# A miniprotein binder for an Actinomadura immunity protein

The target is an immunity protein 35 domain-containing protein from Actinomadura, and the sequence used may represent a single domain. The binding site spans strands, loops and helices, and presents a mixture of aromatic, aliphatic and charged side chains.

Target sequence: MDAMKHETTAPVSDEEFQRGRLAALGRAVEELTPLRAVVQQPADQGLILYVTRAYNSDIRETVSCRRHRDGWWFFYEWGDPICLADDTMRAARHVASIMGIRI

Starting binder, 74 residues: QSIKFKLPPIPAKDLNEHLPNAGLEGETITPVFDTDDLLYTTLETENGKEYEVPRLEVRDALRAYLEKKRKAAQ

Predicted complex (target, then binder):
């Protein structure tokens, strides 16, 4: 039954994939903008990317990464889709725009 | 190609509480997000009416609606 070999290359879990995508988005945001971005897992919630202005943490956005029929997507906290999760630069530009940052 | 995302229907009275100026009608409202429309969100009613509302106003209303639901669940 182990015809697939006991290779160590197991599939990435949904949580591990989400963390990688959100981390990549966070890096893209910080590369393009003066915003601060950090992956968090609040108690009783799934993984999010928490994006804040460096000088005012009350100005913030939260991004999640969830599977939807066409693939994995980034979403704002209220359910508004941003784009497919493989396009981190596009997502970073959207986040910058909604937070009032011109690039 | 734009892609449209529909949220689960929200009772019109619950959303109207946070968007009174939209004058929403019907029993439920389905918010529809278009990936190519950065400025507006369409709110669809069961009776076929559509309301175009600034996306940021819909954002604020949905945040308030969701927060109210979370507090009620405590």
């Amino acid at each position: 039954m182990d015809a697939m070999k006991h290779e160590t290359t197991a599939p990435v879990s949904d949580e591990e994939f989400q963390r990688g995508r959100l981390a990549a988005l966070g890096r893209a945001v910080e590369e393009l903008t003066p915003l601060r971005a950090v992956v968090q897992q609040p108690a009783d919630q799934g993984l999010i990317l928490y994006v804040t202005r460096a000088y005012n943490s009350d100005i913030r956005e939260t991004v999640s990464c969830r599977r939807h029929r066409d693939g994995w997507w980034f979403f704002y906290e209220w359910g508004d889709p941003i784009c497919l999760a493989d396009d981190t630069m596009r997502a970073a530009r959207h986040v910058a725009s909604i937070m009032g940052i011109r690039i | 190609q734009s892609i449209k995302f529909k949220l689960p229907p929200i009772p019109a009275k619950d959303l109207n509480e946070h968007l009174p100026n939209a004058g929403l009608e019907g029993e439920t409202i389905t918010p529809v997000f278009d990936t190519d429309d950065l400025l507006y969100t369409t709110l669809e009613t069961e009776n076929g009416k559509e309301y175009e509302v600034p996306r940021l106003e819909v954002r604020d209303a949905l945040r308030a609606y969701l927060e109210k639901k979370r507090k009620a669940a405590q």

All structures here are predicted, and each change in binding is a computer model's judgment of those structures, not a measurement. Every round makes one mutation in the current lead, the best design so far, and is compared with it.

## The target loop from Trp78 to Pro81

The first round changes the binder's phenylalanine 33 to glutamate, and computed binding goes down. From the binder's second strand, Phe33 lies against the target's Trp78, Gly79, Asp80 and Pro81. The variant cannot be placed with confidence, so its contacts are unknown. Plausibly, glutamate gives up a broad nonpolar face while bringing negative charge close to Asp80.

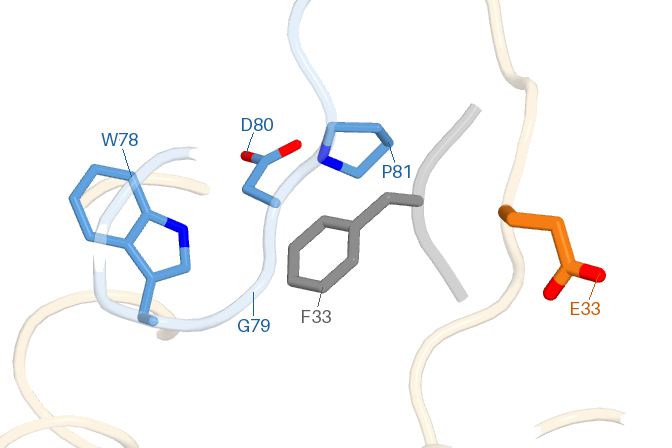
Phenylalanine 33 to glutamate, overlaid on the lead's pose beside Trp78, Gly79, Asp80 and Pro81, with the old side chain gray, the new one orange and target residues blue. The close-ups each come from a single predicted structure, whose polar contacts are dashed; a bond that most other predictions lack is treated as absent in the text.

With phenylalanine 33 changed to isoleucine, the design is predicted to bind worse, and its position on the target is again uncertain. Isoleucine is hydrophobic, so nonpolar character alone seems insufficient. A short, branched side chain probably cannot cover the loop as a flat ring does.

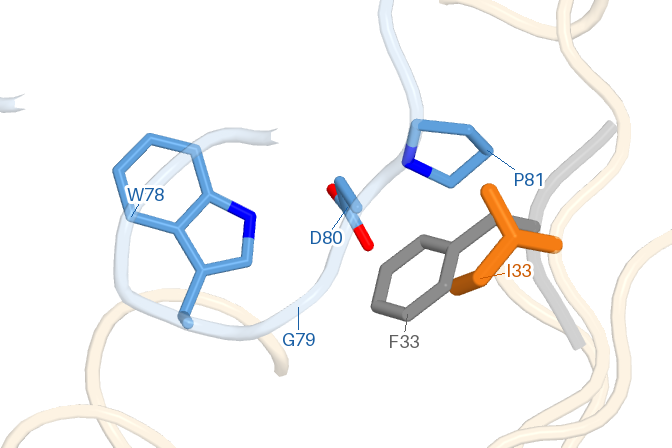
Phenylalanine 33 to isoleucine, with the target's Trp78, Gly79, Asp80 and Pro81.

Mutating leucine 7 to threonine, in a binder loop, leaves computed binding about level. Both side chains touch the target's Gly79, suggesting that a smaller, more polar residue can serve here. Elsewhere, the binder's Leu66 meets target Glu77 and its Glu67 forms a salt bridge with target Arg60, with no net benefit. The starting design remains the lead.

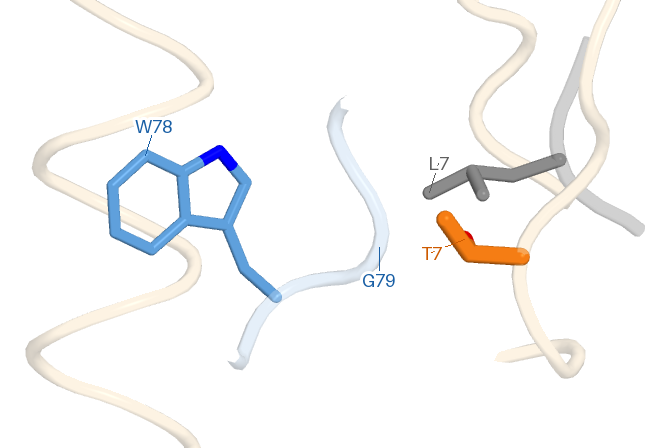
Leucine 7 to threonine, near the target's Trp78 and Gly79.

Phenylalanine 33 to lysine is expected to reduce affinity. Lysine could in principle pair with the target's Asp80, but no reliable binding arrangement emerges. Since acidic, aliphatic and basic replacements all fall short, the likeliest common cause is the loss of the ring that lay along the loop.

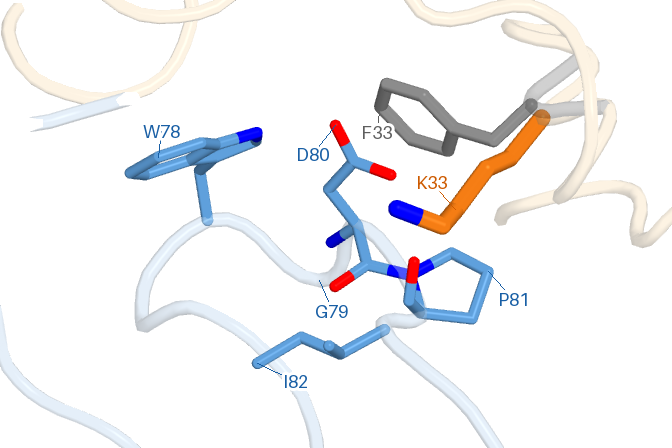
Phenylalanine 33 to lysine, overlaid on the lead's pose, with the target's Trp78 through Ile82.

## The binder's second helix and its charged partners

The round that takes arginine 55 to asparagine comes out roughly even in the prediction. Arg55, in the binder's second helix, forms a salt bridge with the target's Asp80, whereas Asn55 makes no consistent contact. The binder's Arg59 meanwhile gains a contact with target Ile98. The bridge appears dispensable, perhaps because water competes for the charges or the new contact compensates. The mutation is not kept.

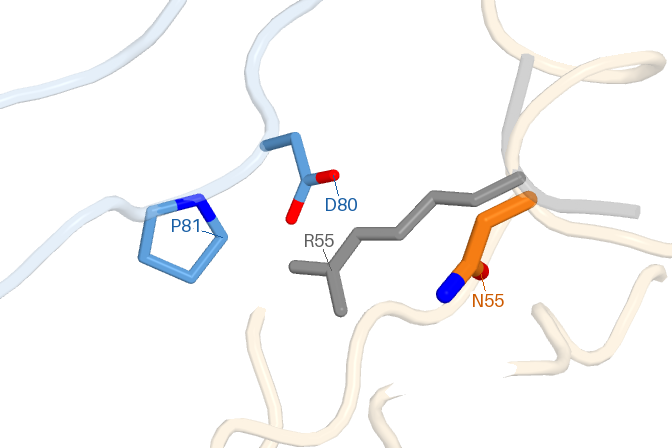
Arginine 55 to asparagine, beside the target's Asp80 and Pro81.

One turn along the helix, arginine 59 to leucine sends computed binding sharply down. Arg59 both pairs with the target's Glu61 and rests against Trp78, a double role that suits a long side chain with a flat, charged tip. Leucine lacks both the charge and the reach, which may explain why the model finds no dependable placement for this variant.

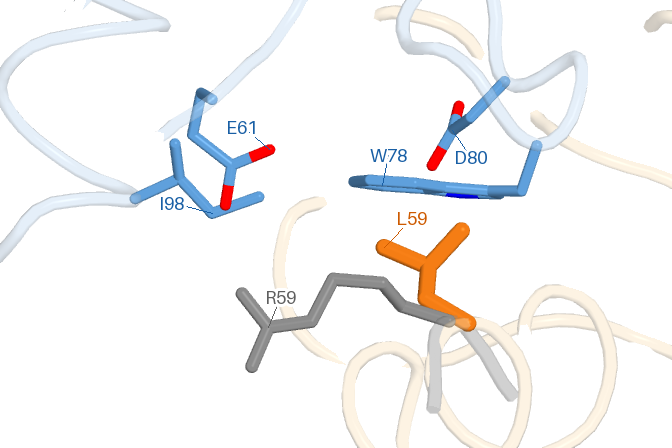
Arginine 59 to leucine, overlaid on the lead's pose, with the target's Glu61, Trp78, Asp80 and Ile98.

## Behind the interface and along its edge

When leucine 43 becomes phenylalanine, in the binder's third strand, the design is predicted to bind better. Neither residue makes steady contact with the target, so the contacts do not explain the gain. The larger ring might support the binder's own fold, though that is conjecture. This variant becomes the current lead.

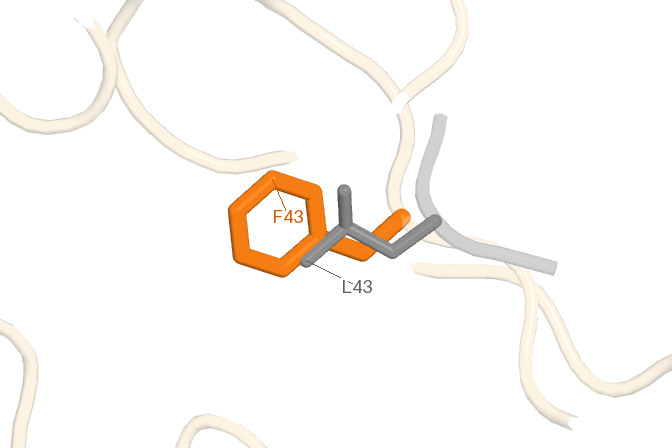
Leucine 43 to phenylalanine, with no target residue near enough to be drawn.

Threonine 35 to serine makes little difference to predicted affinity. In the current lead, this binder loop residue touches the target's Trp73 and Pro81. Serine, one methyl group smaller, keeps only the Trp73 contact. The lost contact seems to contribute little, and the lead retains threonine.

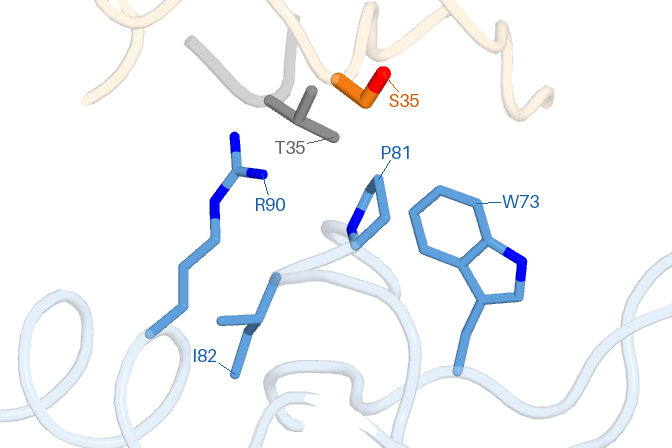
Threonine 35 to serine, with the target's Trp73, Pro81, Ile82 and Arg90.

## The surface around the target's Trp78

Changing arginine 63 to glutamine, in the binder's second helix, leaves computed binding essentially unchanged. Arg63 forms salt bridges with the target's Glu61 and Glu77, but also sits near the like charge of target Arg60. Glutamine instead hydrogen bonds to Glu61 and leans on Trp78. These contacts, together with relief from repulsion, may offset the lost bridges. Arginine stays in the lead.

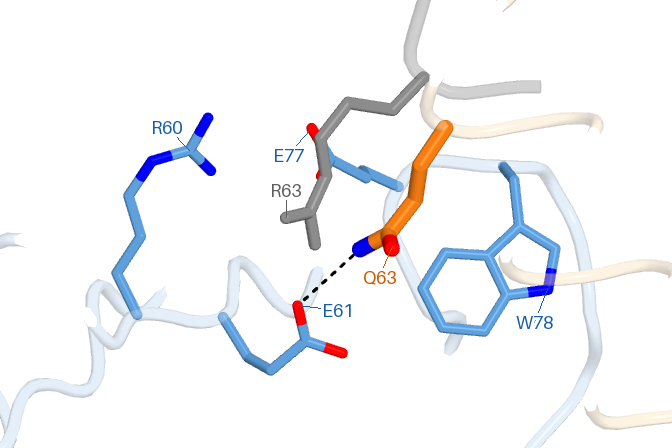
Arginine 63 to glutamine, among the target's Arg60, Glu61, Glu77 and Trp78.

Leucine 7 to tryptophan comes out far behind in the prediction. Leu7 sits against the target's Gly79, while the tryptophan variant has no trustworthy bound structure. Because threonine is tolerated here, crowding is a reasonable inference: the binder approaches the target's backbone closely at this glycine, and there may be no room for a double ring.

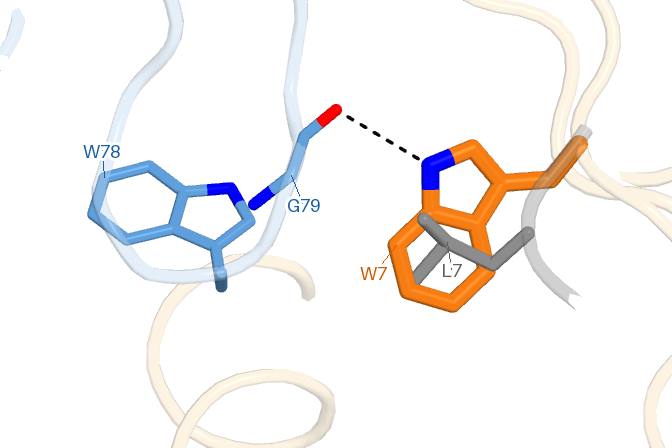
Leucine 7 to tryptophan, near the target's Trp78 and Gly79.

Computed binding goes down with leucine 66 to aspartate. In the current lead, Leu66 of the second helix lies against the target's Trp78, whereas Asp66 only grazes Trp78 and Glu77. The mutation probably removes useful hydrophobic cover from the tryptophan, and it places a carboxylate near an acidic target residue.

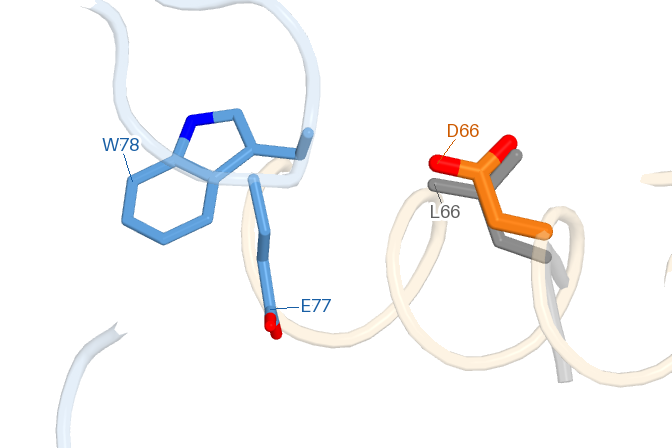
Leucine 66 to aspartate, beside the target's Glu77 and Trp78.

Arginine 63 to tyrosine is expected to reduce affinity greatly. Tyrosine cannot reproduce the salt bridges to the target's Glu61 and Glu77, and the variant's placement is uncertain. Loss of charge is unlikely to be the whole reason, since neutral glutamine is tolerated. A rigid, bulky ring may fit poorly where a flexible chain can bend toward its partners.

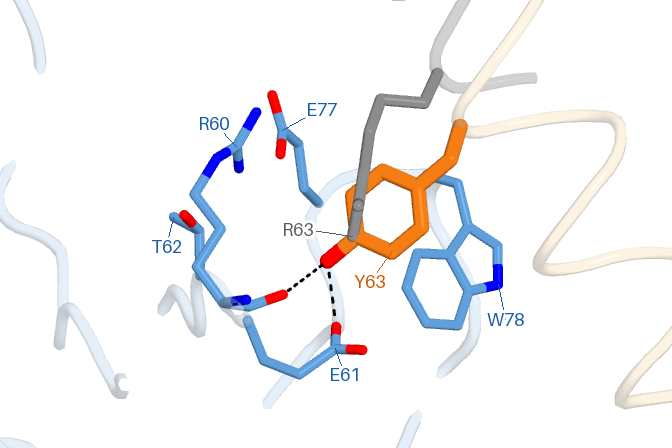
Arginine 63 to tyrosine, with the target's Arg60, Glu61, Thr62, Glu77 and Trp78.

## The binder's N-terminal segment and second helix

With phenylalanine 5 changed to histidine, in the binder's first strand, the design is predicted to bind much better. Phe5 touches the target's His68, Trp73, Phe75 and Pro81, and His5 keeps only His68 and Pro81. However, the binder's Gln1 now reaches target Trp73 and Leu84, and its Ile3 reaches Pro81. The smaller, more polar ring may let the whole N-terminal segment settle more closely. This variant, carrying His5 and Phe43, takes over as the current lead.

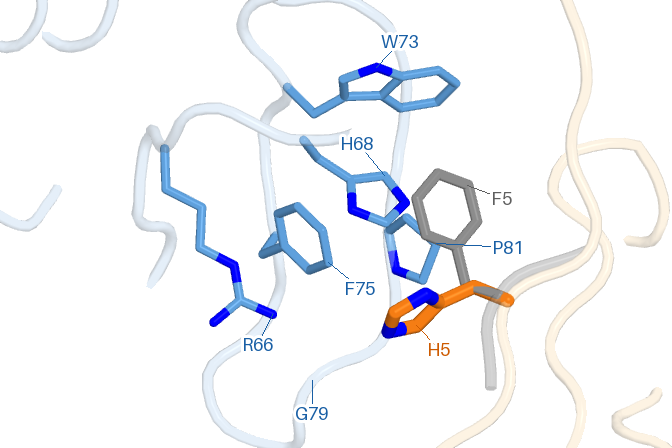
Phenylalanine 5 to histidine, with the target's Arg66, His68, Trp73, Phe75, Gly79 and Pro81.

In the second helix, arginine 63 to asparagine brings a large drop in computed binding. The salt bridges to the target's Glu61 and Glu77 give way to faint contact with Glu77 and Trp78. Elsewhere, the binder's His5 gains target Phe75, and its Lys4 loses a backbone hydrogen bond to target Arg69. Asparagine has glutamine's amide on a shorter chain and probably cannot reach Glu61, although the two are tested on different leads. Length and flexibility together would account for all the results at this position.

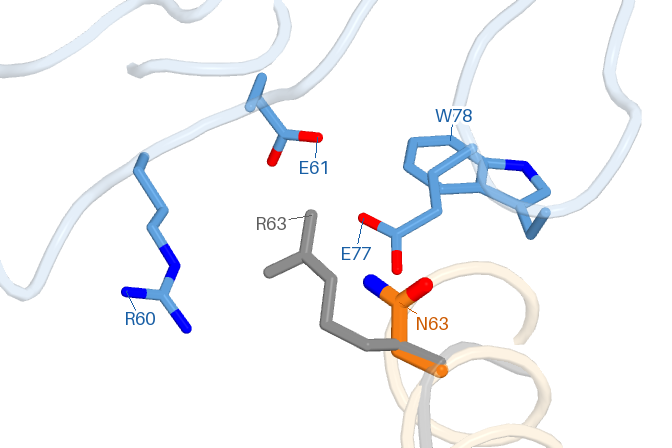
Arginine 63 to asparagine, with the target's Arg60, Glu61, Glu77 and Trp78.

Lysine 4 to proline, in the first strand, comes out behind in the prediction. Lys4 makes a backbone hydrogen bond to the target's Arg69, which Pro4 merely brushes. The binder's Ile3 takes up a backbone bond to Arg69, and its Arg63 gains packing against target Glu77. However, Gln1 loses the target's Trp73 and Leu84, and Ile3 also loses Trp73. Proline restricts the backbone and may steer the N-terminus away from this surface.

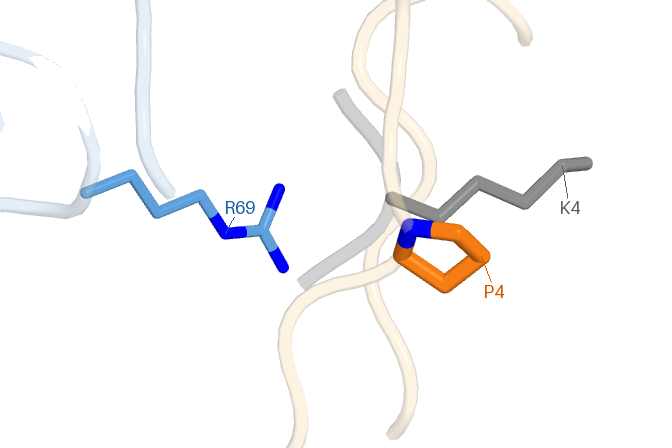
Lysine 4 to proline, beside the target's Arg69.

Isoleucine 3 to leucine, in the binder's N-terminal loop, is expected to enhance affinity. Both residues touch the target's Trp73 and Pro81, but leucine exchanges Arg69 for His68, and the binder's His5 gains target Phe75. Moving the branch point farther from the backbone seems to improve the fit among these rings. The backbone bond from Lys4 to target Arg69 disappears, so that bond is apparently not essential. The mutation is kept.

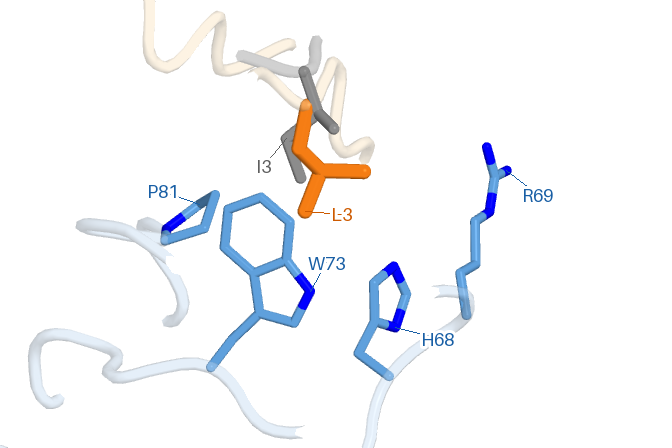
Isoleucine 3 to leucine, with the target's His68, Arg69, Trp73 and Pro81.

## The assembled interface

The best design overall combines leucine 43 to phenylalanine, phenylalanine 5 to histidine and isoleucine 3 to leucine. It is predicted to bind far better than the starting design. Its interface is modelled with confidence and includes a hydrogen bond from the binder's His5 to the target's His68.

Final binder: QSLKHKLPPIPAKDLNEHLPNAGLEGETITPVFDTDDLLYTTFETENGKEYEVPRLEVRDALRAYLEKKRKAAQ

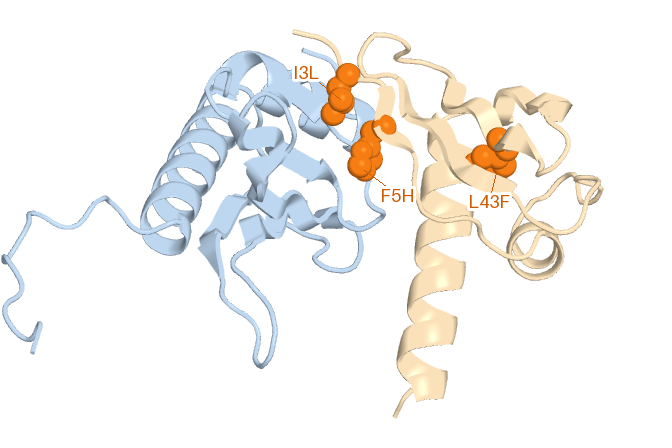
The final complex, with the target pale blue, the binder pale orange and side chains that differ from the start shown as orange spheres.

## What the target asks of a binder

The predictions favor a binder that surrounds the target's loop from Trp78 to Pro81. Binder position 33 does best with phenylalanine's flat ring along that loop, and position 7 needs a modest side chain against Gly79. The second helix should offer arginine at 59 for Glu61 and Trp78, a long, flexible polar residue such as arginine or glutamine at 63, and a hydrophobic residue such as leucine at 66.

Against the target's His68, Trp73, Phe75 and Pro81, the predictions prefer histidine at binder position 5 and leucine at 3, with the N-terminus lying along Trp73 and Leu84. Phenylalanine at 43 helps without direct contact, while positions 35 and 55 tolerate smaller polar residues.

The changes to avoid, on these predictions, are removing the ring at 33, adding bulk at 7, replacing arginine with leucine at 59, using a short or rigid side chain at 63, placing an acid at 66 and introducing proline at 4.